# Antibody binding to a plasmid stabilization protein

The target was a plasmid stabilization protein from the Microgenomates group.

Target sequence: MYKILYSTRAAKSLKKIPKQNQIKIKTKIELLSKNPRVLGTIKLVDYPVARFRNRVGNYRILFDTDETSKSLDILDIRKRDESTYK

Starting antibody Fv, numbered sequentially along each chain: VH: EVQLVQSGAEVKKPGASVKVSCKASGYSLDDYPHHWVRQAPGQGLEWIGGIIPDLDYTKYRQKFQGRVTMTADTSTSTVYMELSSLRSEDTAVYYCARRSWIDLSGSSTTGLGVWGQGTLVTVSS VL: DVQVTQSPSSLSASVGDRVTITCRSSQSLLDDGGNTYFSWYLHKPGKAPQLLIYEVSNRASGVPDRFSGSGSGTDFTLTISSLQPEDFATYYCMQLTPMPYTFGQGTKVEIK

Predicted complex (target, then binder):
């Protein structure tokens, strides 16, 4: 079981998210702390900020694992809107 | 069914800009990183940069930084590359390509596996 | 930045020949997770590049088994065990481990 650690960025992002969605995100993070390889975990090969992503609805949980300290490091939580063009 | 279809050839003058489109079908743009590669006449392949639409992330090779912009429009399933301040040495065939991430719950493929047909951009005075 | 040196720049061979193309990177391409994202492409004039090999040695879907890849660290090899007429093309290796991503210079394979 991995110890859950939040970056400053991830903690701030989580606080801005509506409470219903915070609950769903925290539930997924608890599952990831037990097994980071749960269904839908993707290793990000083209992205330098985080090694892994999992999705909760329109939210992306960006994280690393540290096998030495046995920690799940939540690096960012981001919302993907259906369009980003302007 | 999976394919990338690019916009047609362009002829430009030095100093102009070009915006090449790359329309995806058979998958969601948000599920994959996309990359742009070019080949100038008589030259090899050159990586320009990439975009991760899902994470609103772009990265460009340093020589293109400040002249290239990559964007994605998920509503039209299209990735764009715009190159400004064109020079004659920017004459090339421009390709878009899709890469796959590693799905830790299953098997994965990690090369540039899907390519557009290429777009010739000619820069001449 | 990682430099990738590909050799030979060109070669001529007959149908049925064994062909070997090599790439060498300026630094190890083994990442901290034990992975090496090294790929090989076939490119014919007027067509898009085609992925042959990914992650050093894995054939892409639909690629004939006469194509194989090998290597580790800094040294990588593409082998065509029995050259066919349709294999007349330019071949490129590409490292996809650290950005900026880089291609080898290419190897033009001509059928005699």
């Amino acid at each position: 079981m991995y110890k859950i650690l939040y970056s400053t960025r991830a903690a701030k992002s989580l606080k801005k998210i509506p409470k219903q969605n915070q609950i769903k995100i925290k539930t997924k993070i608890e599952l990831l702390s037990k097994n980071p390889r749960v269904l839908g975990t993707i290793k990000l090969v083209d992205y330098p900020v985080a090694r892994f992503r999992n999705r909760v609805g329109n939210y992306r949980i960006l994280f690393d694992t540290d096998e030495t300290s046995k920690s799940l490091d939540i690096l960012d939580i981001r919302k993907r809107d259906e369009s980003t063009y302007k | 069914e999976v394919q990338l279809v690019q916009s047609g050839a362009e002829v430009k003058k030095p100093g102009a800009s070009v915006k090449v489109s790359c329309k995806a079908s058979g998958y969601s743009l948000d599920d994959y990183p996309h990359h742009w590669v070019r080949q100038a006449p008589g030259q090899g392949l050159e990586w320009i940069g990439g975009i991760i639409p899902d994470l609103d992330y772009t990265k460009y090779r340093q020589k293109f930084q400040g002249r290239v912009t990559m964007t994605a429009d998920t509503s039209t399933s299209t990735v764009y590359m715009e190159l400004s301040s064109l020079r004659s040495e920017d004459t090339a065939v421009y390709y878009c390509a899709r890469r796959s991430w590693i799905d830790l719950s299953g098997s994965s493929t990690t090369g540039l596996g899907v390519w557009g047909q290429g777009t010739l951009v000619t820069v001449s005075s | 930045d990682v430099q990738v040196t590909q050799s030979p720049s060109s070669l001529s061979a007959s149908v049925g020949d064994r062909v070997t193309i090599t790439c060498r990177s300026s630094q190890s391409l083994l990442d901290d997770g034990g992975n090496t994202y090294f790929s090989w492409y076939l490119h014919k004039p007027g067509k898009a590049p085609q992925l042959l090999i990914y992650e050093v040695s894995n054939r892409a879907s639909g690629v004939p088994d006469r194509f194989s890849g090998s290597g580790s660290g800094t040294d990588f090899t593409l082998t065509i065990s029995s050259l066919q007429p349709e294999d007349f093309a330019t071949y490129y290796c590409m490292q996809l481990t650290p950005m900026p991503y880089t291609f080898g210079q290419g190897t033009k394979v001509e059928i005699k």

All structures were predicted, and every binding outcome was inferred from them rather than measured.

## The CDR1 loops and the target's charged side chains

Step 1, heavy P33S/light G33D, was predicted to stabilize the complex greatly. In CDR-H1, proline had rested against target D46, whereas serine hydrogen-bonded to it. In CDR-L1, glycine had only grazed target R51, whereas aspartate formed salt bridges with K43 and R51. Each mutation supplied a polar partner for a target charge, so either could have driven the gain. This variant became the parent sequence.

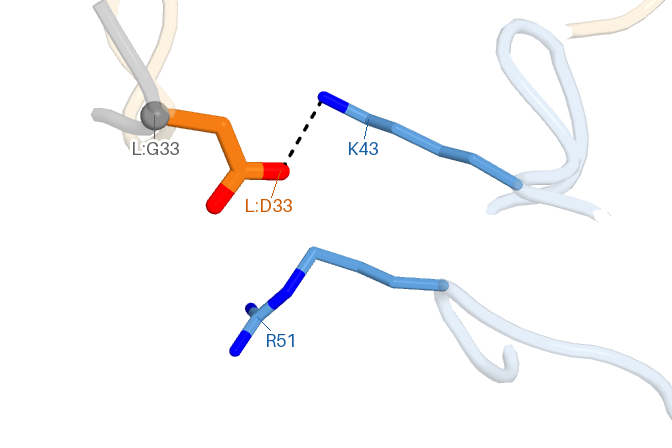
Light G33D is shown with the old side chain in gray, the new one in orange, and target K43 and R51 in blue. Each close-up shows one of several predicted models, with close polar atoms joined by dashes; some don't hold up in repeat predictions, and the text doesn't count them.

With heavy D31Y/D56E in step 2, computed binding fell sharply. Heavy D31 in CDR-H1 had formed a salt bridge with target R55, while heavy D56 in CDR-H2 had scarcely reached target R78. The variant could not be placed reliably. Losing the charge opposite R55 was a plausible cause, although the mutations were not tested separately.

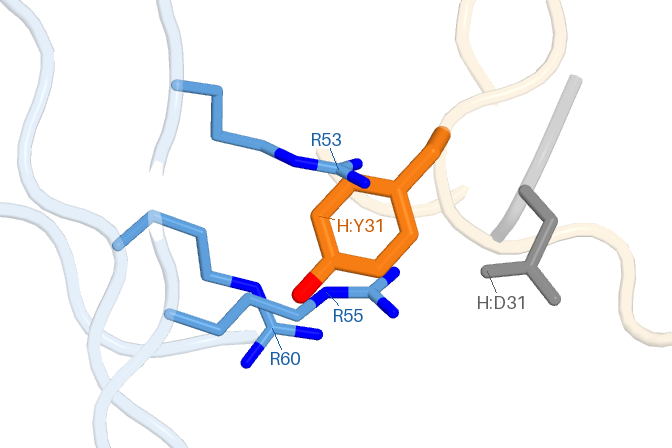
Heavy D31Y is laid onto the parent pose near target R53, R55 and R60.

Heavy D30N, in step 3, was expected to give a much weaker binder. This CDR-H1 residue still touched target R80 but lost its salt bridge there, along with a backbone hydrogen bond to target R53. Because asparagine is about the size of aspartate but neutral, the comparison suggested that the charge itself mattered.

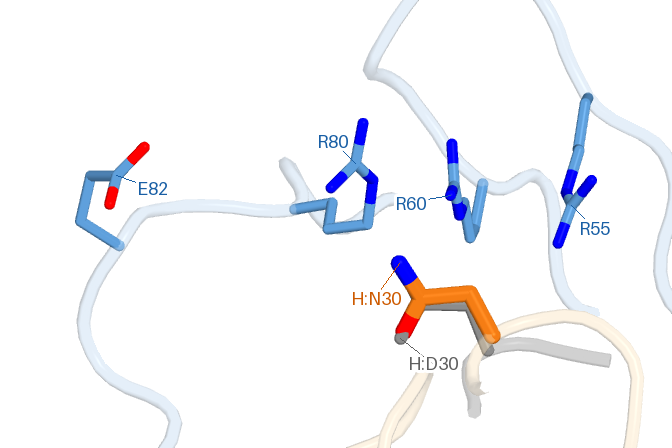
Heavy D30N appears with target R55, R60, R80 and E82.

## Around the target loop from I42 to Y47

Step 4 combined heavy S100F/I102Y with light D33E and was predicted to weaken binding. In CDR-H3, I102 had lain against target K43 and V45, pairing its backbone with that of K43. Tyrosine met target I42 and L44 instead, in a shifted pose that broke the salt bridge from heavy D30 to target R80. Heavy F100 stayed peripheral and light E33 kept its salt bridges. Added bulk in CDR-H3 may have displaced the antibody.

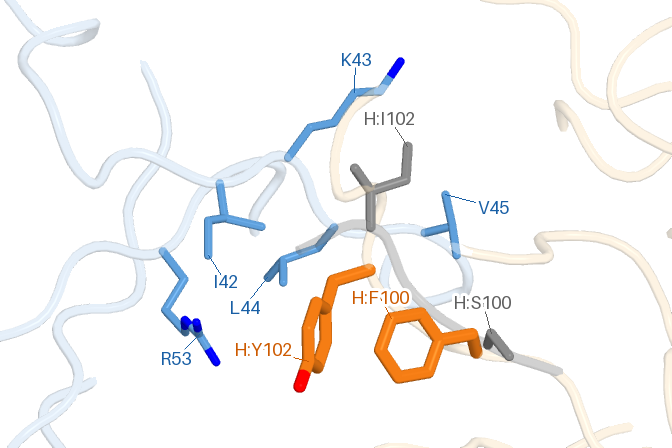
Heavy I102Y and S100F are shown with target I42, K43, L44, V45 and R53, with the old binder laid onto the new pose.

Computed binding went down with heavy S33N/I52L/S100G in step 5. Heavy N33 hydrogen-bonded to target D46 and the V45 backbone, heavy L52 retained the CDR-H2 contacts with target D46 and Y47, and heavy G100 remained marginal. Heavy W101, however, lost its hydrogen bond to D46. These mixed changes did not single out a cause.

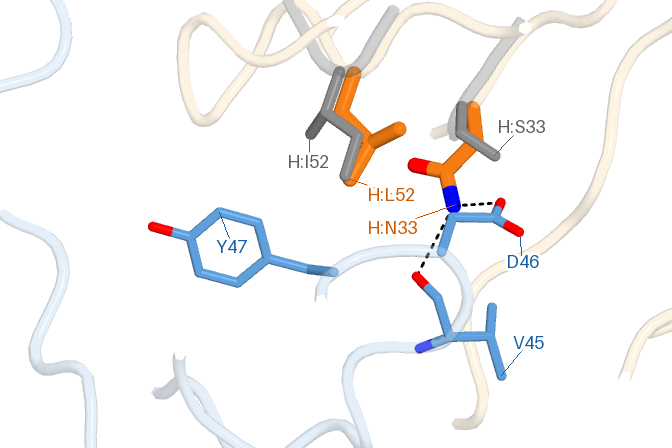
Heavy I52L and S33N are drawn beside target V45, D46 and Y47.

In step 6, heavy I52E/W101D was predicted to destabilize the complex severely. Heavy E52 lost the isoleucine's hold on target D46 and Y47. In CDR-H3, D101 gained a salt bridge to target R53 but gave up the tryptophan's contact with L44 and hydrogen bond to D46. Carboxylates were probably poor replacements for large nonpolar surfaces so near the target's own aspartate.

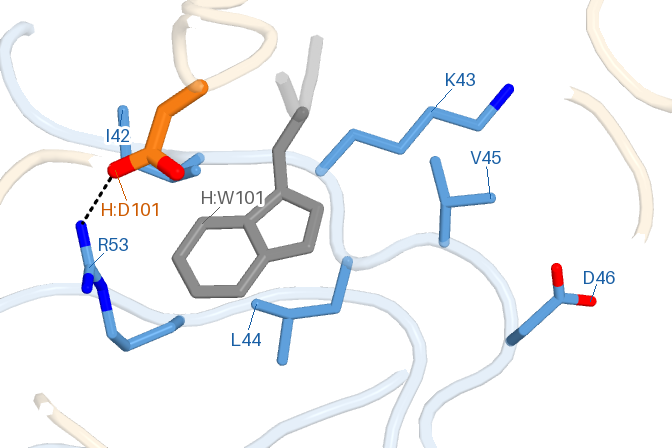
Heavy W101D is shown with target I42 through D46 and R53.

Step 7, heavy R99A, lowered computed binding steeply. This CDR-H3 arginine had leaned on target V45 and formed a salt bridge with D46, and without it no dependable pose emerged. Alanine has neither the reach nor the positive charge, which likely explained the loss.

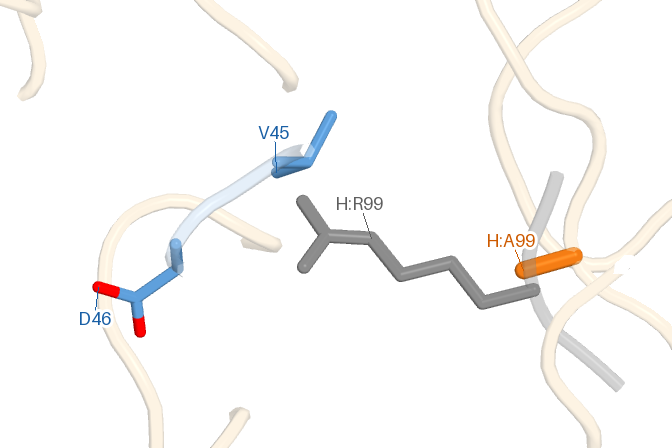
Heavy R99A appears beside target V45 and D46.

A much weaker binder was expected from heavy D103L/light D33T in step 8. The CDR-H3 leucine touched target I42, as the aspartate had. Light T33 hydrogen-bonded to target K43 but could form no salt bridges, although light D32 picked up target R51. Both mutations removed negative charge facing a basic target, a possible explanation that implicated neither alone.

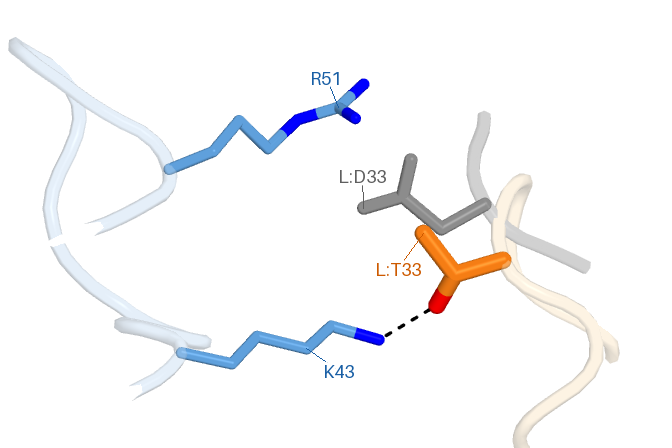
Light D33T is drawn with target K43 and R51.

Light Y101R, in step 9, was predicted to weaken binding greatly. The CDR-L3 tyrosine had only brushed target V45 and D46. Arginine hydrogen-bonded to the V45 backbone and formed a salt bridge with D46, while heavy W101 lost its bond to that residue. Since heavy R99 already paired with D46, another cation may have crowded a satisfied site.

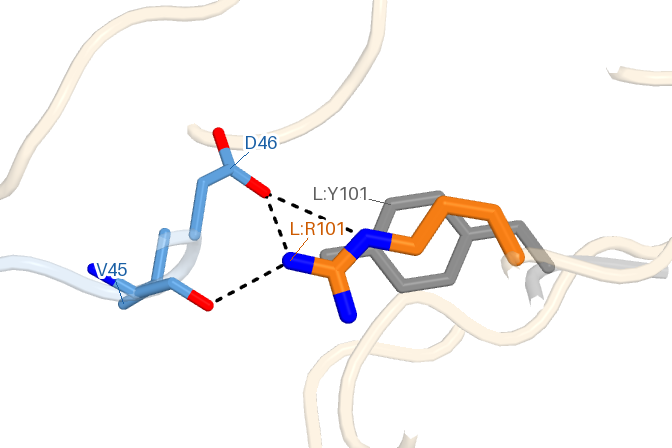
Light Y101R is shown near target V45 and D46.

## CDR-H2 and the surface spanning target Y47 and R80

Step 10 introduced heavy P53D/D103I, and computed binding declined. In CDR-H2, D53 kept the backbone hydrogen bond to target R80 and added a salt bridge, while heavy I103 lost steady contact with target I42. Heavy S33 and H35 also lost their hydrogen bonds to target D46, which may have outweighed the new charge pairing.

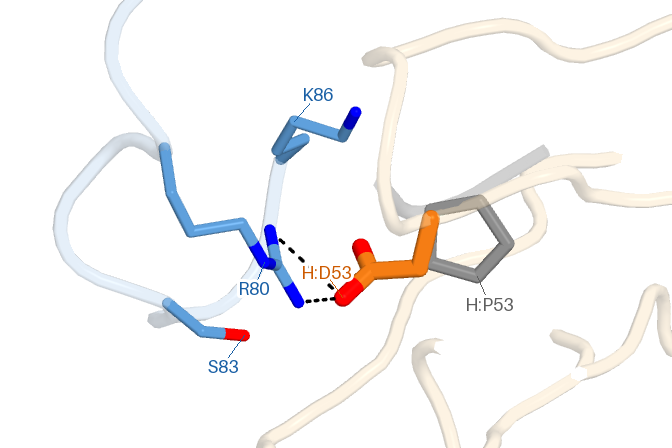
Heavy P53D appears with target R80, S83 and K86.

In step 11, heavy L55K was predicted to destabilize the complex strongly. The CDR-H2 leucine had nestled among target L44, Y47, R60 and L62, with its backbone hydrogen-bonded to R78. The lysine variant had no trustworthy pose. A largely nonpolar pocket bordered by arginines was presumably a poor home for a positive charge.

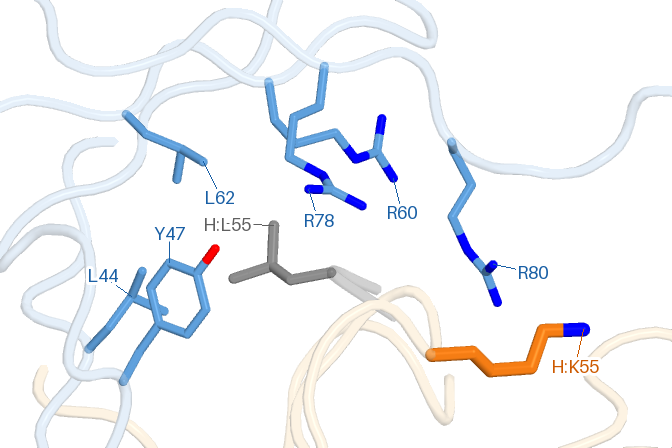
Heavy L55K is laid onto the parent pose among target L44, Y47, R60, L62, R78 and R80.

Heavy P53S/Y57P with light D33R, in step 12, was expected to bind far more weakly. Heavy P53 had made a backbone hydrogen bond to target R80, heavy Y57 had covered target Y47 and P48, and light D33 had paired with target K43 and R51. With no reliable structure for the variant, a distorted CDR-H2, lost aromatic contact and charge repulsion all remained possible causes.

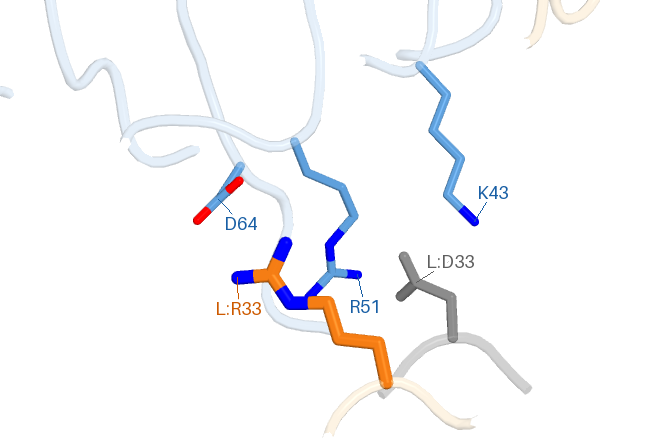
Light D33R is shown with target K43, R51 and D64.

## The light-chain loops and the heavy chain's nonpolar contacts

Step 13, heavy I102E/light M99Y, was predicted to weaken binding. Heavy E102 preserved the backbone pairing with target K43 but lost the isoleucine's packing against K43 and V45. In CDR-L3, Y99 kept the methionine's contact with target D46 and added a hydrogen bond to its backbone. Meanwhile, the salt bridge from heavy R99 to D46 disappeared.

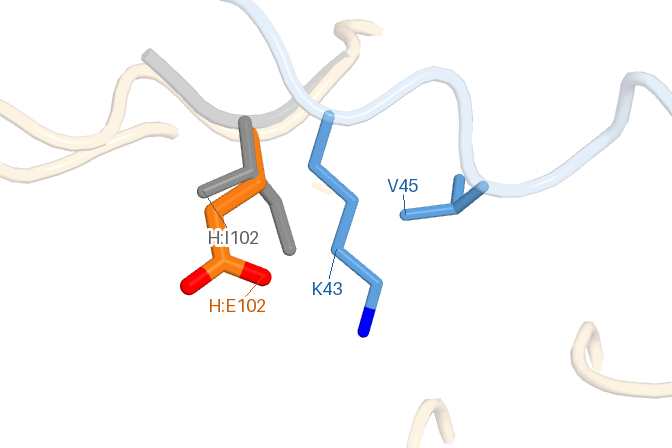
Heavy I102E is drawn beside target K43 and V45.

Light D33E/Y101W left computed binding essentially unchanged in step 14. Glutamate preserved the salt bridges to target K43 and R51, and tryptophan met target D46 more closely than tyrosine had. Light D32 gained a bridge to R51, while light D31 and Y37 lost their bonds to K43. Gains and losses may have cancelled, and the parent sequence remained that of step 1.

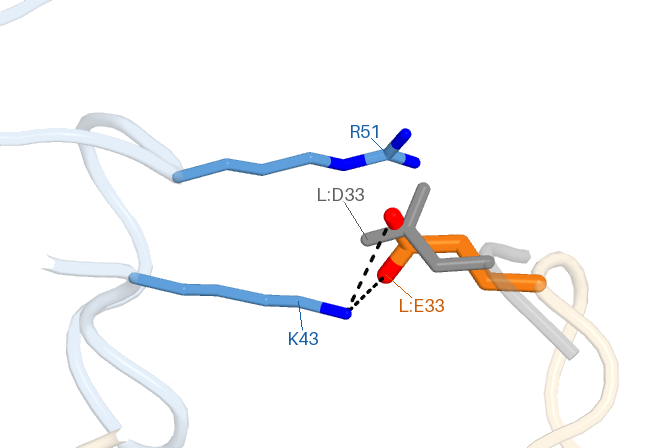
Light D33E appears with target K43 and R51.

In step 15, light M99Y alone was predicted to strengthen binding. Tyrosine again lay against target D46 and hydrogen-bonded to its backbone, a bond methionine had not offered, and no other contacts changed. This variant became the parent sequence. The comparison also traced the loss in step 13 to heavy I102E, suggesting that backbone pairing there needed the support of nonpolar packing.

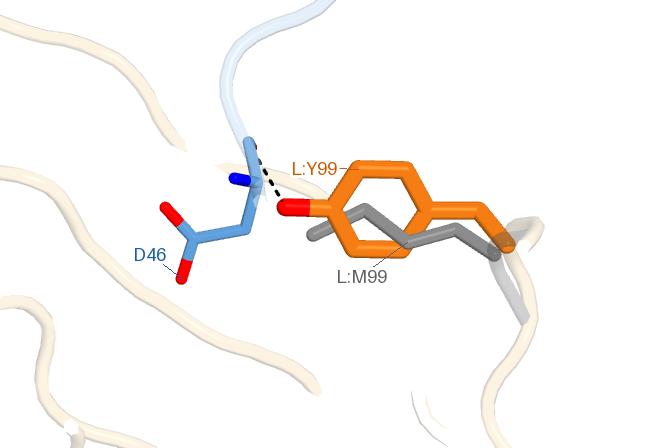
Light M99Y is shown beside target D46.

Computed binding dropped sharply with heavy L55N in step 16. Asparagine gave up the leucine's pocket and merely skimmed target Y47, P48, V49 and R78. The pose moved, and heavy D30 lost its bonds to target R53, R55 and R80. Together with the lysine variant, this pointed to a need for a hydrophobic side chain at heavy position 55.

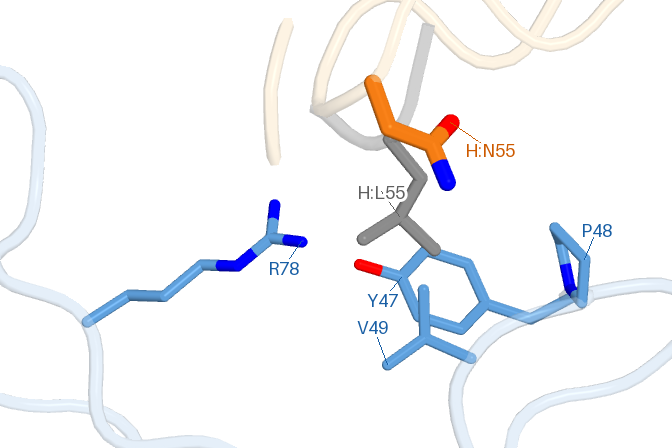
Heavy L55N is drawn with target Y47, P48, V49 and R78, with the old binder laid onto the new pose.

Step 17 joined heavy Y57F/L104I with light D33Y and was expected to give a stronger binder. Heavy F57 still covered target Y47 and P48, so the hydroxyl seemed dispensable. In CDR-H3, I104 kept the leucine's contacts with target R37, T41 and F52 and its backbone pairing with T41. Light Y33 rested against target R51 without the aspartate's salt bridges, so an acid there was not essential in this combination. The contacts did not explain the gain, and all three mutations were carried forward.

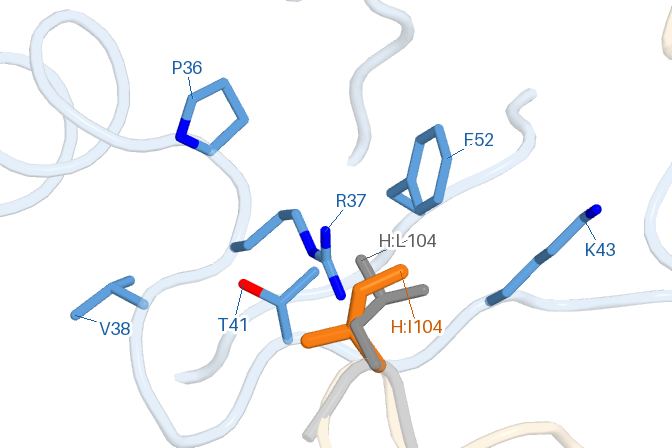
Heavy L104I appears with target P36, R37, V38, T41, K43 and F52.

## The whole interface

The step 17 variant ranked highest and was predicted to bind far more strongly than the start. It differed from the start by heavy P33S/Y57F/L104I and light G33Y/M99Y.

Final sequence: VH: EVQLVQSGAEVKKPGASVKVSCKASGYSLDDYSHHWVRQAPGQGLEWIGGIIPDLDFTKYRQKFQGRVTMTADTSTSTVYMELSSLRSEDTAVYYCARRSWIDISGSSTTGLGVWGQGTLVTVSS VL: DVQVTQSPSSLSASVGDRVTITCRSSQSLLDDYGNTYFSWYLHKPGKAPQLLIYEVSNRASGVPDRFSGSGSGTDFTLTISSLQPEDFATYYCMQLTPYPYTFGQGTKVEIK

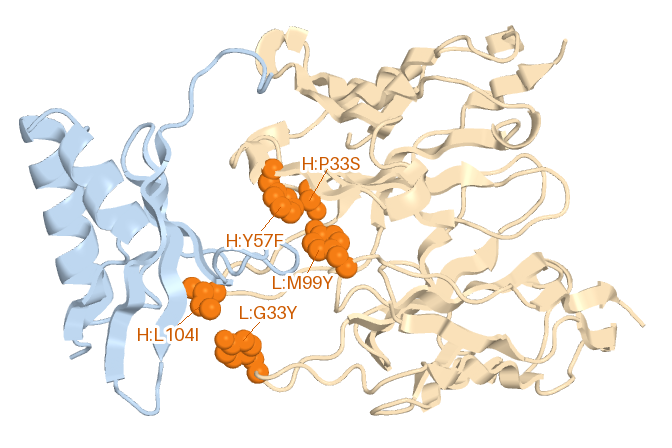
The final complex is shown with the target in pale blue, the binder in pale orange, and side chains that differ from the start as orange spheres.

The predictions favored a binder that surrounded target D46 with a positive charge from heavy R99 and hydrogen bonds from heavy S33, H35 and W101 and light Y99. They also favored hydrophobic side chains nearby: leucine at heavy 55 among target L44, Y47 and L62, an aromatic ring at heavy 57, and aliphatic residues at heavy 52, 102 and 104. Acidic heavy D30, D31 and D54 complemented target R53, R55, R60 and R80, with the clearest evidence for D30. Light 33 was more permissive, with aspartate, glutamate and tyrosine each appearing in well-ranked combinations.

The predictions disfavored polar residues at heavy 55, neutralizing heavy D30 or R99, glutamate at heavy 102 and arginine at light 101. Combinations that placed acids at heavy 52 and 101, or replaced heavy D103 with an aliphatic residue, also ranked lower. An added salt bridge was no assurance of better computed binding when the existing hydrogen bonds around target D46 were disturbed.